# Mutations in a helical minibinder against Fas apoptotic inhibitory molecule 1

The target was Fas apoptotic inhibitory molecule 1: MLGGDVVAVWEVALSDGVYRIEFAHGTTTGKRIVYVNGKEVVKKDWMFKLVGKETFMIGGSNIKATINIEAVSGFSYEYSLDIDGKSLQKFVDDRAKTTKTWVFQADGTDYRVVLEKDTVDVWCNGQKMETRGEFVDDGTETHFTVGDHECCIKAVSSGKKKSGIVHSLLLDGEKIPVSTL

The starting design was a 68-residue minibinder: GPTVQELAEMGIERLERRESLIDVKLWFAKQPKEAGLMGAPREELRRVWERFVETYKVLRPIHEAAAQ

Predicted starting complex, target first:
Amino acid sequence: MLGGDVVAVWEVALSDGVYRIEFAHGTTTGKRIVYVNGKEVVKKDWMFKLVGKETFMIGGSNIKATINIEAVSGFSYEYSLDIDGKSLQKFVDDRAKTTKTWVFQADGTDYRVVLEKDTVDVWCNGQKMETRGEFVDDGTETHFTVGDHECCIKAVSSGKKKSGIVHSLLLDGEKIPVSTL
Amino acid sequence: GPTVQELAEMGIERLERRESLIDVKLWFAKQPKEAGLMGAPREELRRVWERFVETYKVLRPIHEAAAQ
């Protein structure tokens, strides 16, 4: 998937999927090509300015992404990515506070489940799931189905001051470890 | 003790004071309820859940706009 001029590659995890961003830059022509999951979303064969910003959208919610092109001494360039107005690292750090992700395989199918904590929206493989919530004695349960599997996300207060809520995913009653992606 | 409906109203007030949705839900789950409330119909509790979610979704853009 890499073109001959690809100079930077990033991966951005959103709730509806993981997006691989590839950037090709012509250091003399100012050519700019942006690929998102292999699809060309920006193509400029020539740019008068060799540095600057290239802005495009990713994901089903049209999250703003900006590639910054900065000169380093000697005709070298540095490339960085901003997502939703934040550096990529800041975006990742902020997202880690508001989401939980589980990645697992069942019956030969790969699943990526994302909980958005603030809204209790649940995503699976790019699809927002219909869920049923229940109050239980020690917290809450959020129920949904993926394929033929019954899933439940439990939210339980840990009793600790700062990180007081623990989220666990059960697949057909079996706990799935939390993923970073 | 308070009824499920009284607790639901208190939960709505907490959302209006900008408490997080998950905090309000966990608070609600932990509140002592009368014996009848402990056996409250699942449908009544499901509607409280839905009411909290719907209220939060309405309030979030209002609270975000006020912060700007």

The site lay across several target strands and their adjoining loops. Target Phe135 was surrounded by Lys25, Phe28 and Ala29 from the binder's second helix and Val48, Trp49 and Phe52 from its third. Target Ile165 offered more nonpolar surface, while Asp118, Asp121, Arg132 and Glu134 supplied charges. Throughout, residues numbered above 100 belong to the target and the rest to the binder.

Every structure and every effect on binding described here was computed, and none was measured. Each design was made from, and compared with, the best one so far, called the reference.

## W49F

The predicted consequence of W49F for complex formation was a large loss. Binder Trp49, on helix 3, had lain against target Gly133, Glu134, Phe135 and Thr140. With phenylalanine there, the binder could not be placed reliably. The smaller ring may have covered too little of this patch in these surroundings, and the starting design remained the reference.

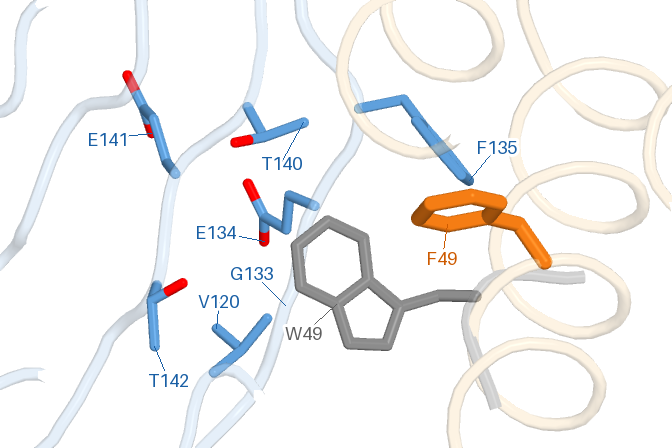
W49F laid onto the reference pose near target Gly133, Glu134, Phe135 and Thr140, with the old side chain gray, the new one orange and target residues blue. Dashes in these pictures mark polar contacts in a single prediction; a bond that most other predictions lack is treated as absent in the text.

## V53R

For V53R, the short version was likely worse binding. Val53, on helix 3, had made no steady contact with the target. Arginine offered greater reach and a positive charge, but the resulting pose was uncertain, so the contacts did not explain the loss. The mutation was not kept.

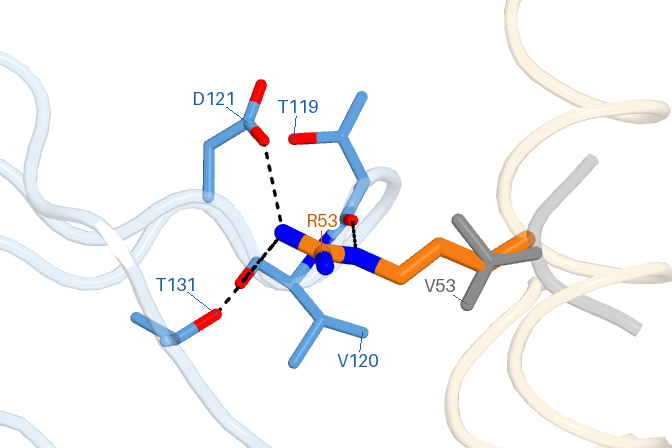
V53R beside target Thr119, Val120, Asp121 and Thr131.

## A29N and W49M

After A29N and W49M, the binder was predicted to hold the target far more loosely than the reference did. Ala29, on helix 2, had sat against target Phe135 and Gly139, where a larger, polar asparagine might fit poorly. Methionine meanwhile replaced the broad ring of Trp49 with a flexible chain. No dependable pose emerged, and either mutation could have been responsible.

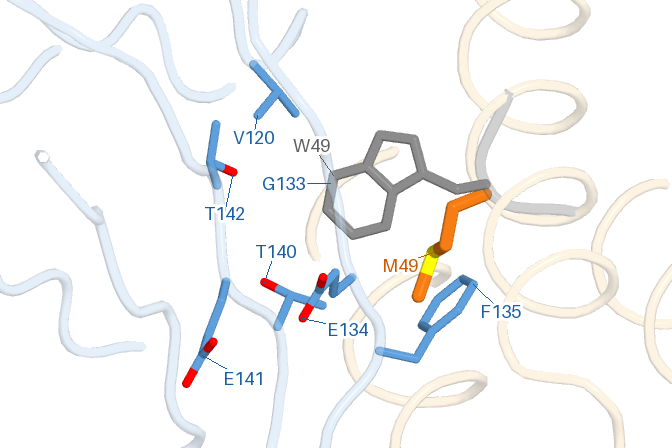
W49M laid onto the reference pose, with target Gly133, Glu134, Phe135 and Thr140.

## F28Y

With F28Y in place, the modelled binding was much weaker. Phe28, on helix 2, had touched target Phe135. Tyrosine added only a hydroxyl, yet the complex lost its well-defined arrangement. One plausible reading was that the group had neither room nor a hydrogen-bond partner among the clustered rings.

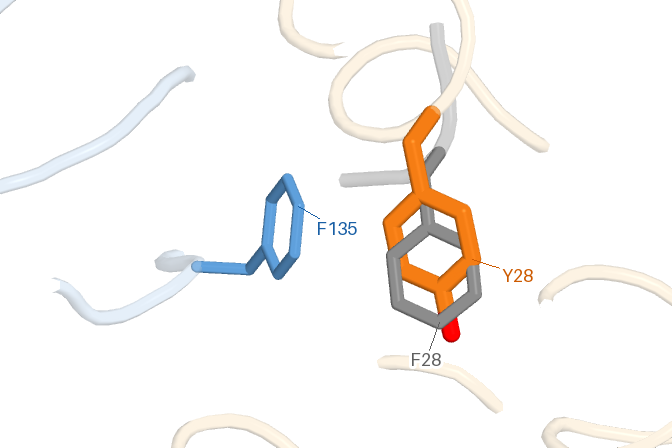
F28Y next to target Phe135.

## R46Q and W49R

Introduced together, R46Q and W49R severely impaired predicted binding. Binder Arg46, on helix 3, had been close to target Arg132, so glutamine could in principle have eased a repulsion. However, W49R put a charge where tryptophan had covered Phe135 and its neighbours. That seemed the likelier cost, although the mutations were not separated and the pose was unresolved.

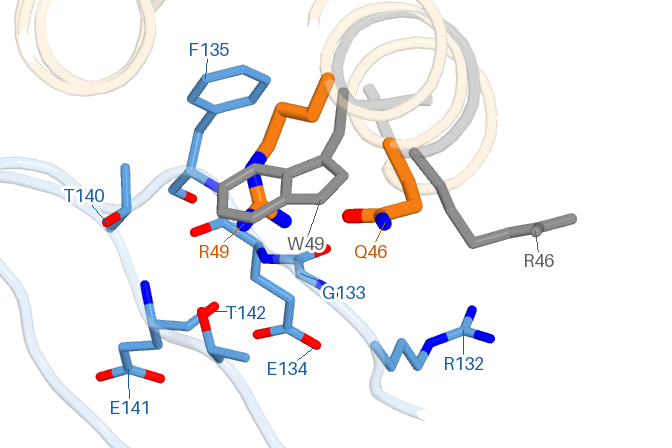
W49R and R46Q laid onto the reference pose near target Arg132, Glu134 and Phe135.

## V48E and F52M

With V48E and F52M made, binding was likely to be far poorer. Val48 and Phe52, both on helix 3, had helped enclose target Phe135, and the variant had no clear placement. Burying a carboxylate is costly, and methionine lacks a flat aromatic face, so either change may have disrupted the enclosure. The starting design was still the reference.

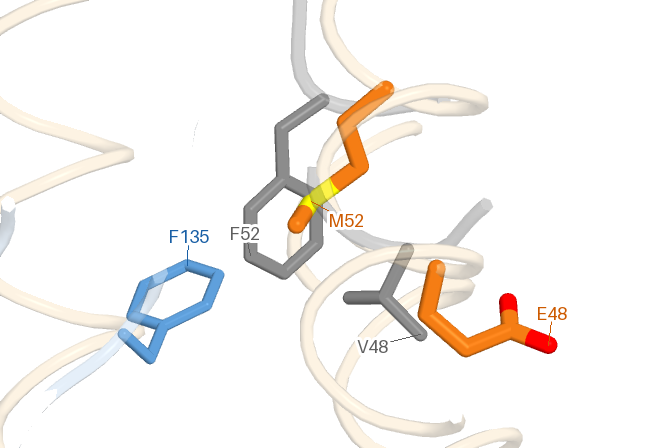
V48E and F52M around target Phe135.

## L26N

For complex formation, L26N brought a large predicted gain. Leu26, on helix 2, had contacted target Gly139 and Ile165, whereas asparagine touched only Ile165. Elsewhere, binder Ile22 gained a contact with target Asp118, and binder Lys33 formed a salt bridge with target Asp138. Removing leucine's bulk near Gly139 may have let the helix settle more favorably against that acidic loop. This design became the reference.

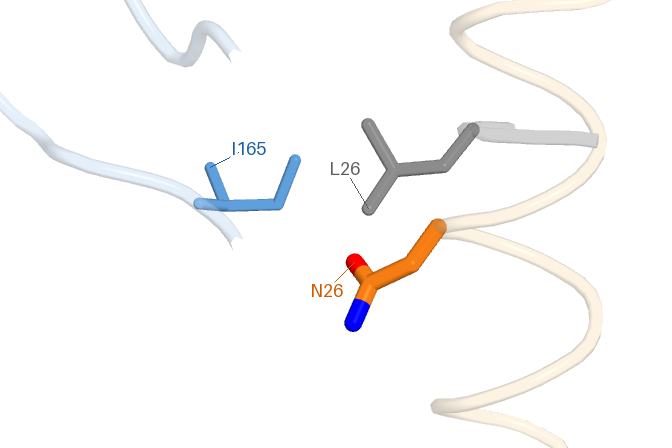
L26N beside target Ile165, with the old binder laid onto the new pose.

## P32Y, E43W and Y56N

In short, P32Y, E43W and Y56N meant much worse expected binding. In the new reference, Pro32 on helix 2 touched target Phe135, while on helix 3 Glu43 paired with target Arg132 and Tyr56 rested against target Asp118. The mutations enlarged the first side chain, removed the charge of the second and shortened the third. No trustworthy pose remained, and the loss could not be apportioned.

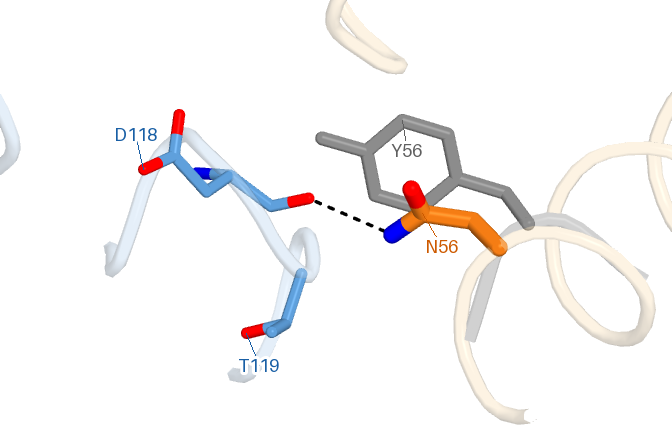
Y56N near target Asp118 and Thr119.

## W49F in the Asn26 background

After W49F, the Asn26 binder was modelled as holding on far more loosely than the reference. Trp49 had covered target Gly133, Phe135 and Thr140, and the smaller ring again left the binder without a settled position. Asn26 evidently did not compensate for it.

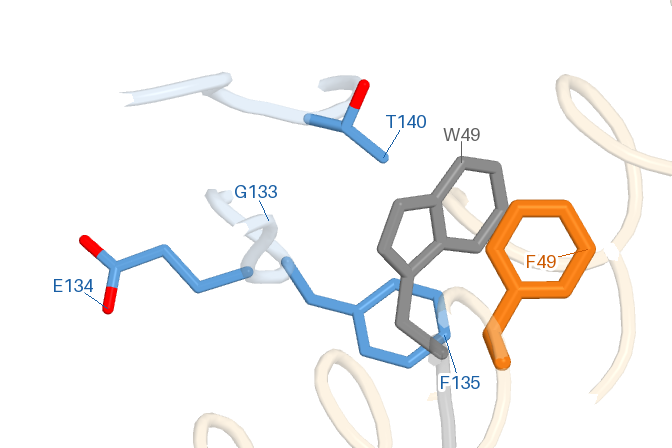
W49F laid onto the reference pose beside target Gly133, Glu134, Phe135 and Thr140.

## K25Y and N26L

Once K25Y and N26L were made, predicted binding was much weaker. Lys25, on helix 2, had hydrogen-bonded to the backbone of target Lys117 and leaned on Asp118, while Asn26 touched Ile165. The new contacts could not be assigned. Restoring Leu26 undid a favorable mutation, which might have accounted for the loss, so the effect of tyrosine remained unclear.

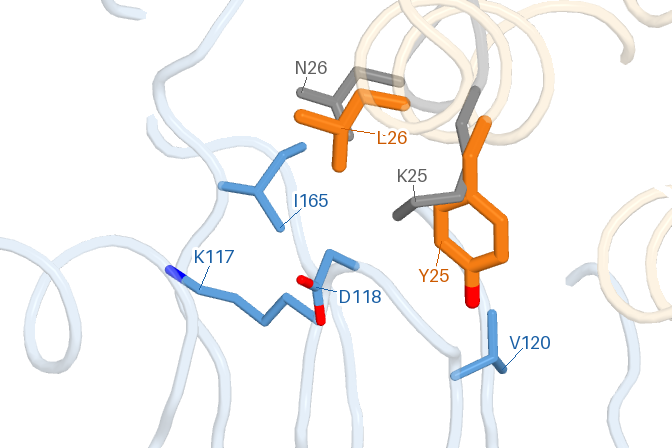
K25Y and N26L with target Lys117, Asp118, Val120 and Ile165.

## R42K and W49F

When introduced into the reference, R42K and W49F greatly impaired computed binding. Arg42, on helix 3, had formed a salt bridge with target Glu134. Lysine preserved the charge with less reach, but the pose was too uncertain to tell whether the pairing survived. W49F alone had already been costly in this background, so little could be concluded about lysine.

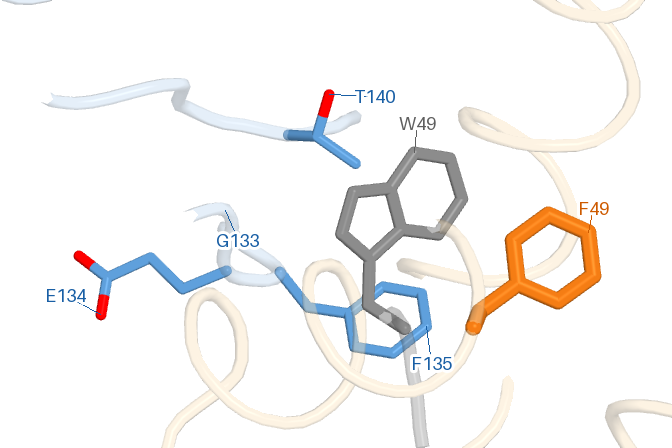
W49F superimposed on the reference pose, with target Gly133, Glu134, Phe135 and Thr140.

## N26S, A29T and R60P

Given N26S, A29T and R60P, binding was expected to be much poorer. Asn26 had touched target Ile165, Ala29 had met Gly139, and Arg60 on helix 3 had paired with Asp118. The variant could not be positioned with confidence. Serine may have been too short and threonine too bulky, while proline removed a charge and could have distorted the helix. The L26N design remained the reference.

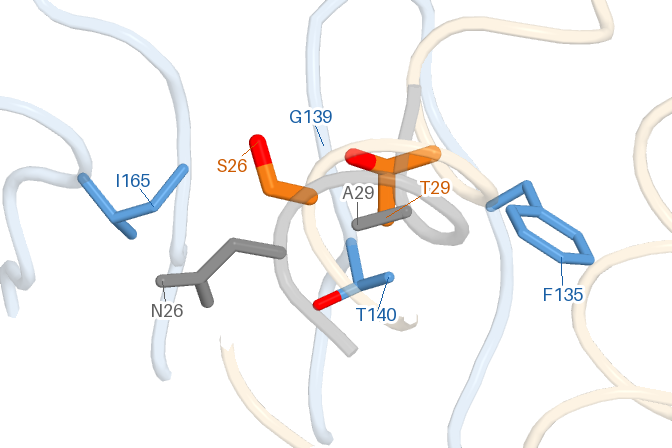
A29T and N26S laid onto the reference pose near target Phe135, Gly139, Thr140 and Ile165.

## V53R and R60K

The computed consequence of V53R with R60K was a gain in binding. Val53 had only grazed target Thr119 and Val120. Arg53 hydrogen-bonded to the backbone of both, lay against Val120 and formed a salt bridge with Asp121. Lys60 retained the bridge to target Asp118 and also packed against it, and binder Tyr56 gained contact with Thr119.

Arg53 looked well matched to this exposed backbone and nearby acid, yet V53R alone had been unfavorable in the starting design. Its value may therefore have depended on Asn26, Lys60 or both. Both mutations were carried into the new reference.

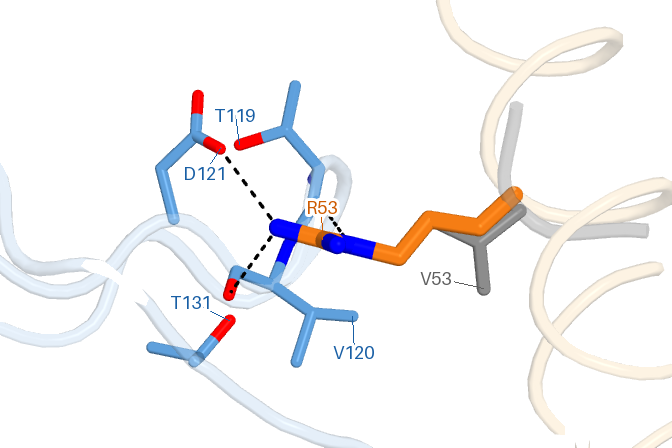
V53R with target Thr119, Val120, Asp121 and Thr131.

## K25R, P32F and R53I

The short version for K25R, P32F and R53I was far worse predicted binding. Lys25 had lain against target Lys117, Asp118 and Val120, and Pro32 against Phe135. Isoleucine could supply neither the side-chain hydrogen bonds nor the salt bridge of Arg53, and the larger residues at 25 and 32 may have crowded the interface. With no reliable pose these possibilities stayed open, and the reference was unchanged.

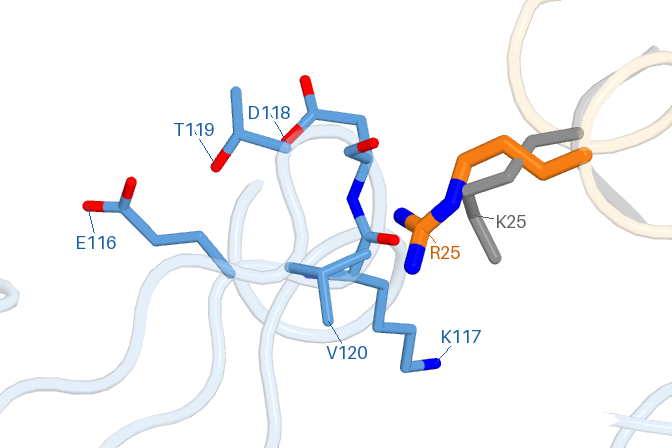
K25R laid onto the reference pose near target Lys117, Asp118 and Val120.

## K25L, P32L and W49F

After K25L, P32L and W49F, the binder was predicted to hold the target more tightly than the reference did. Leu25 contacted target Phe135, where lysine had faced Lys117, Asp118 and Val120. Leu32 kept proline's contact with Phe135, and Phe49 covered Gly133, Phe135 and Thr140 while adding Glu134.

The pose also shifted. Binder Leu21 met target Thr119, Ala29 met Phe135, and Ile22 moved from Asp118 to Ile165. Asn26 lost contact with Ile165, and the bridge from Lys33 to Asp138 disappeared. The leucines may have supplied enough nonpolar packing around Phe135 to suit a smaller ring at 49, although Arg53 and Lys60 had also been absent from the earlier W49F designs. All three mutations were kept, with none individually credited.

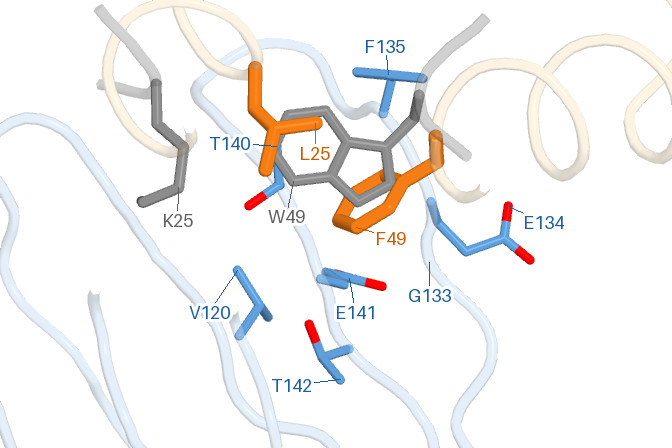
W49F and K25L with target Val120, Gly133, Glu134, Phe135 and Thr140.

## The final design and what the target favors

The best design combined K25L, L26N, P32L, W49F, V53R and R60K: GPTVQELAEMGIERLERRESLIDVLNWFAKQLKEAGLMGAPREELRRVFERFRETYKVLKPIHEAAAQ

Its interface was modelled with confidence, and its predicted binding was far better than that of the start.

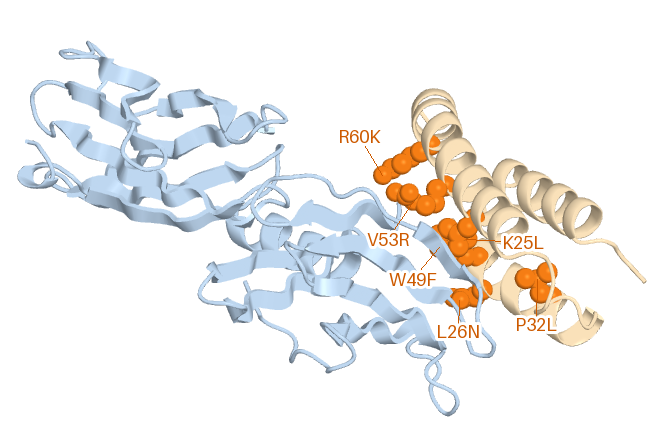
The whole final complex, with the target pale blue, the binder pale orange and the side chains that differ from the start as orange spheres.

The predictions favored a nonpolar enclosure for target Phe135, built from binder Leu25, Phe28, Ala29, Leu32, Phe49 and Phe52. Around it, Leu21 covered target Thr119 and Val120, Ile22 covered Ile165, and Met38 touched Val136. At position 26, polar asparagine was strongly preferred to leucine.

They also favored positive side chains facing the target's acids: Arg42 and Arg46 at Glu134, Arg53 and Lys57 at Asp121, and Lys60 at Asp118, with Arg53 also reaching the backbone of Thr119.

They argued against a hydroxyl at position 28 and, less directly, against new polar or charged residues at 29, 48 and 49 or proline at 60. Phe49 and Arg53 were favored only in combination with other mutations, so without that supporting context the predictions preferred tryptophan at 49 and valine at 53.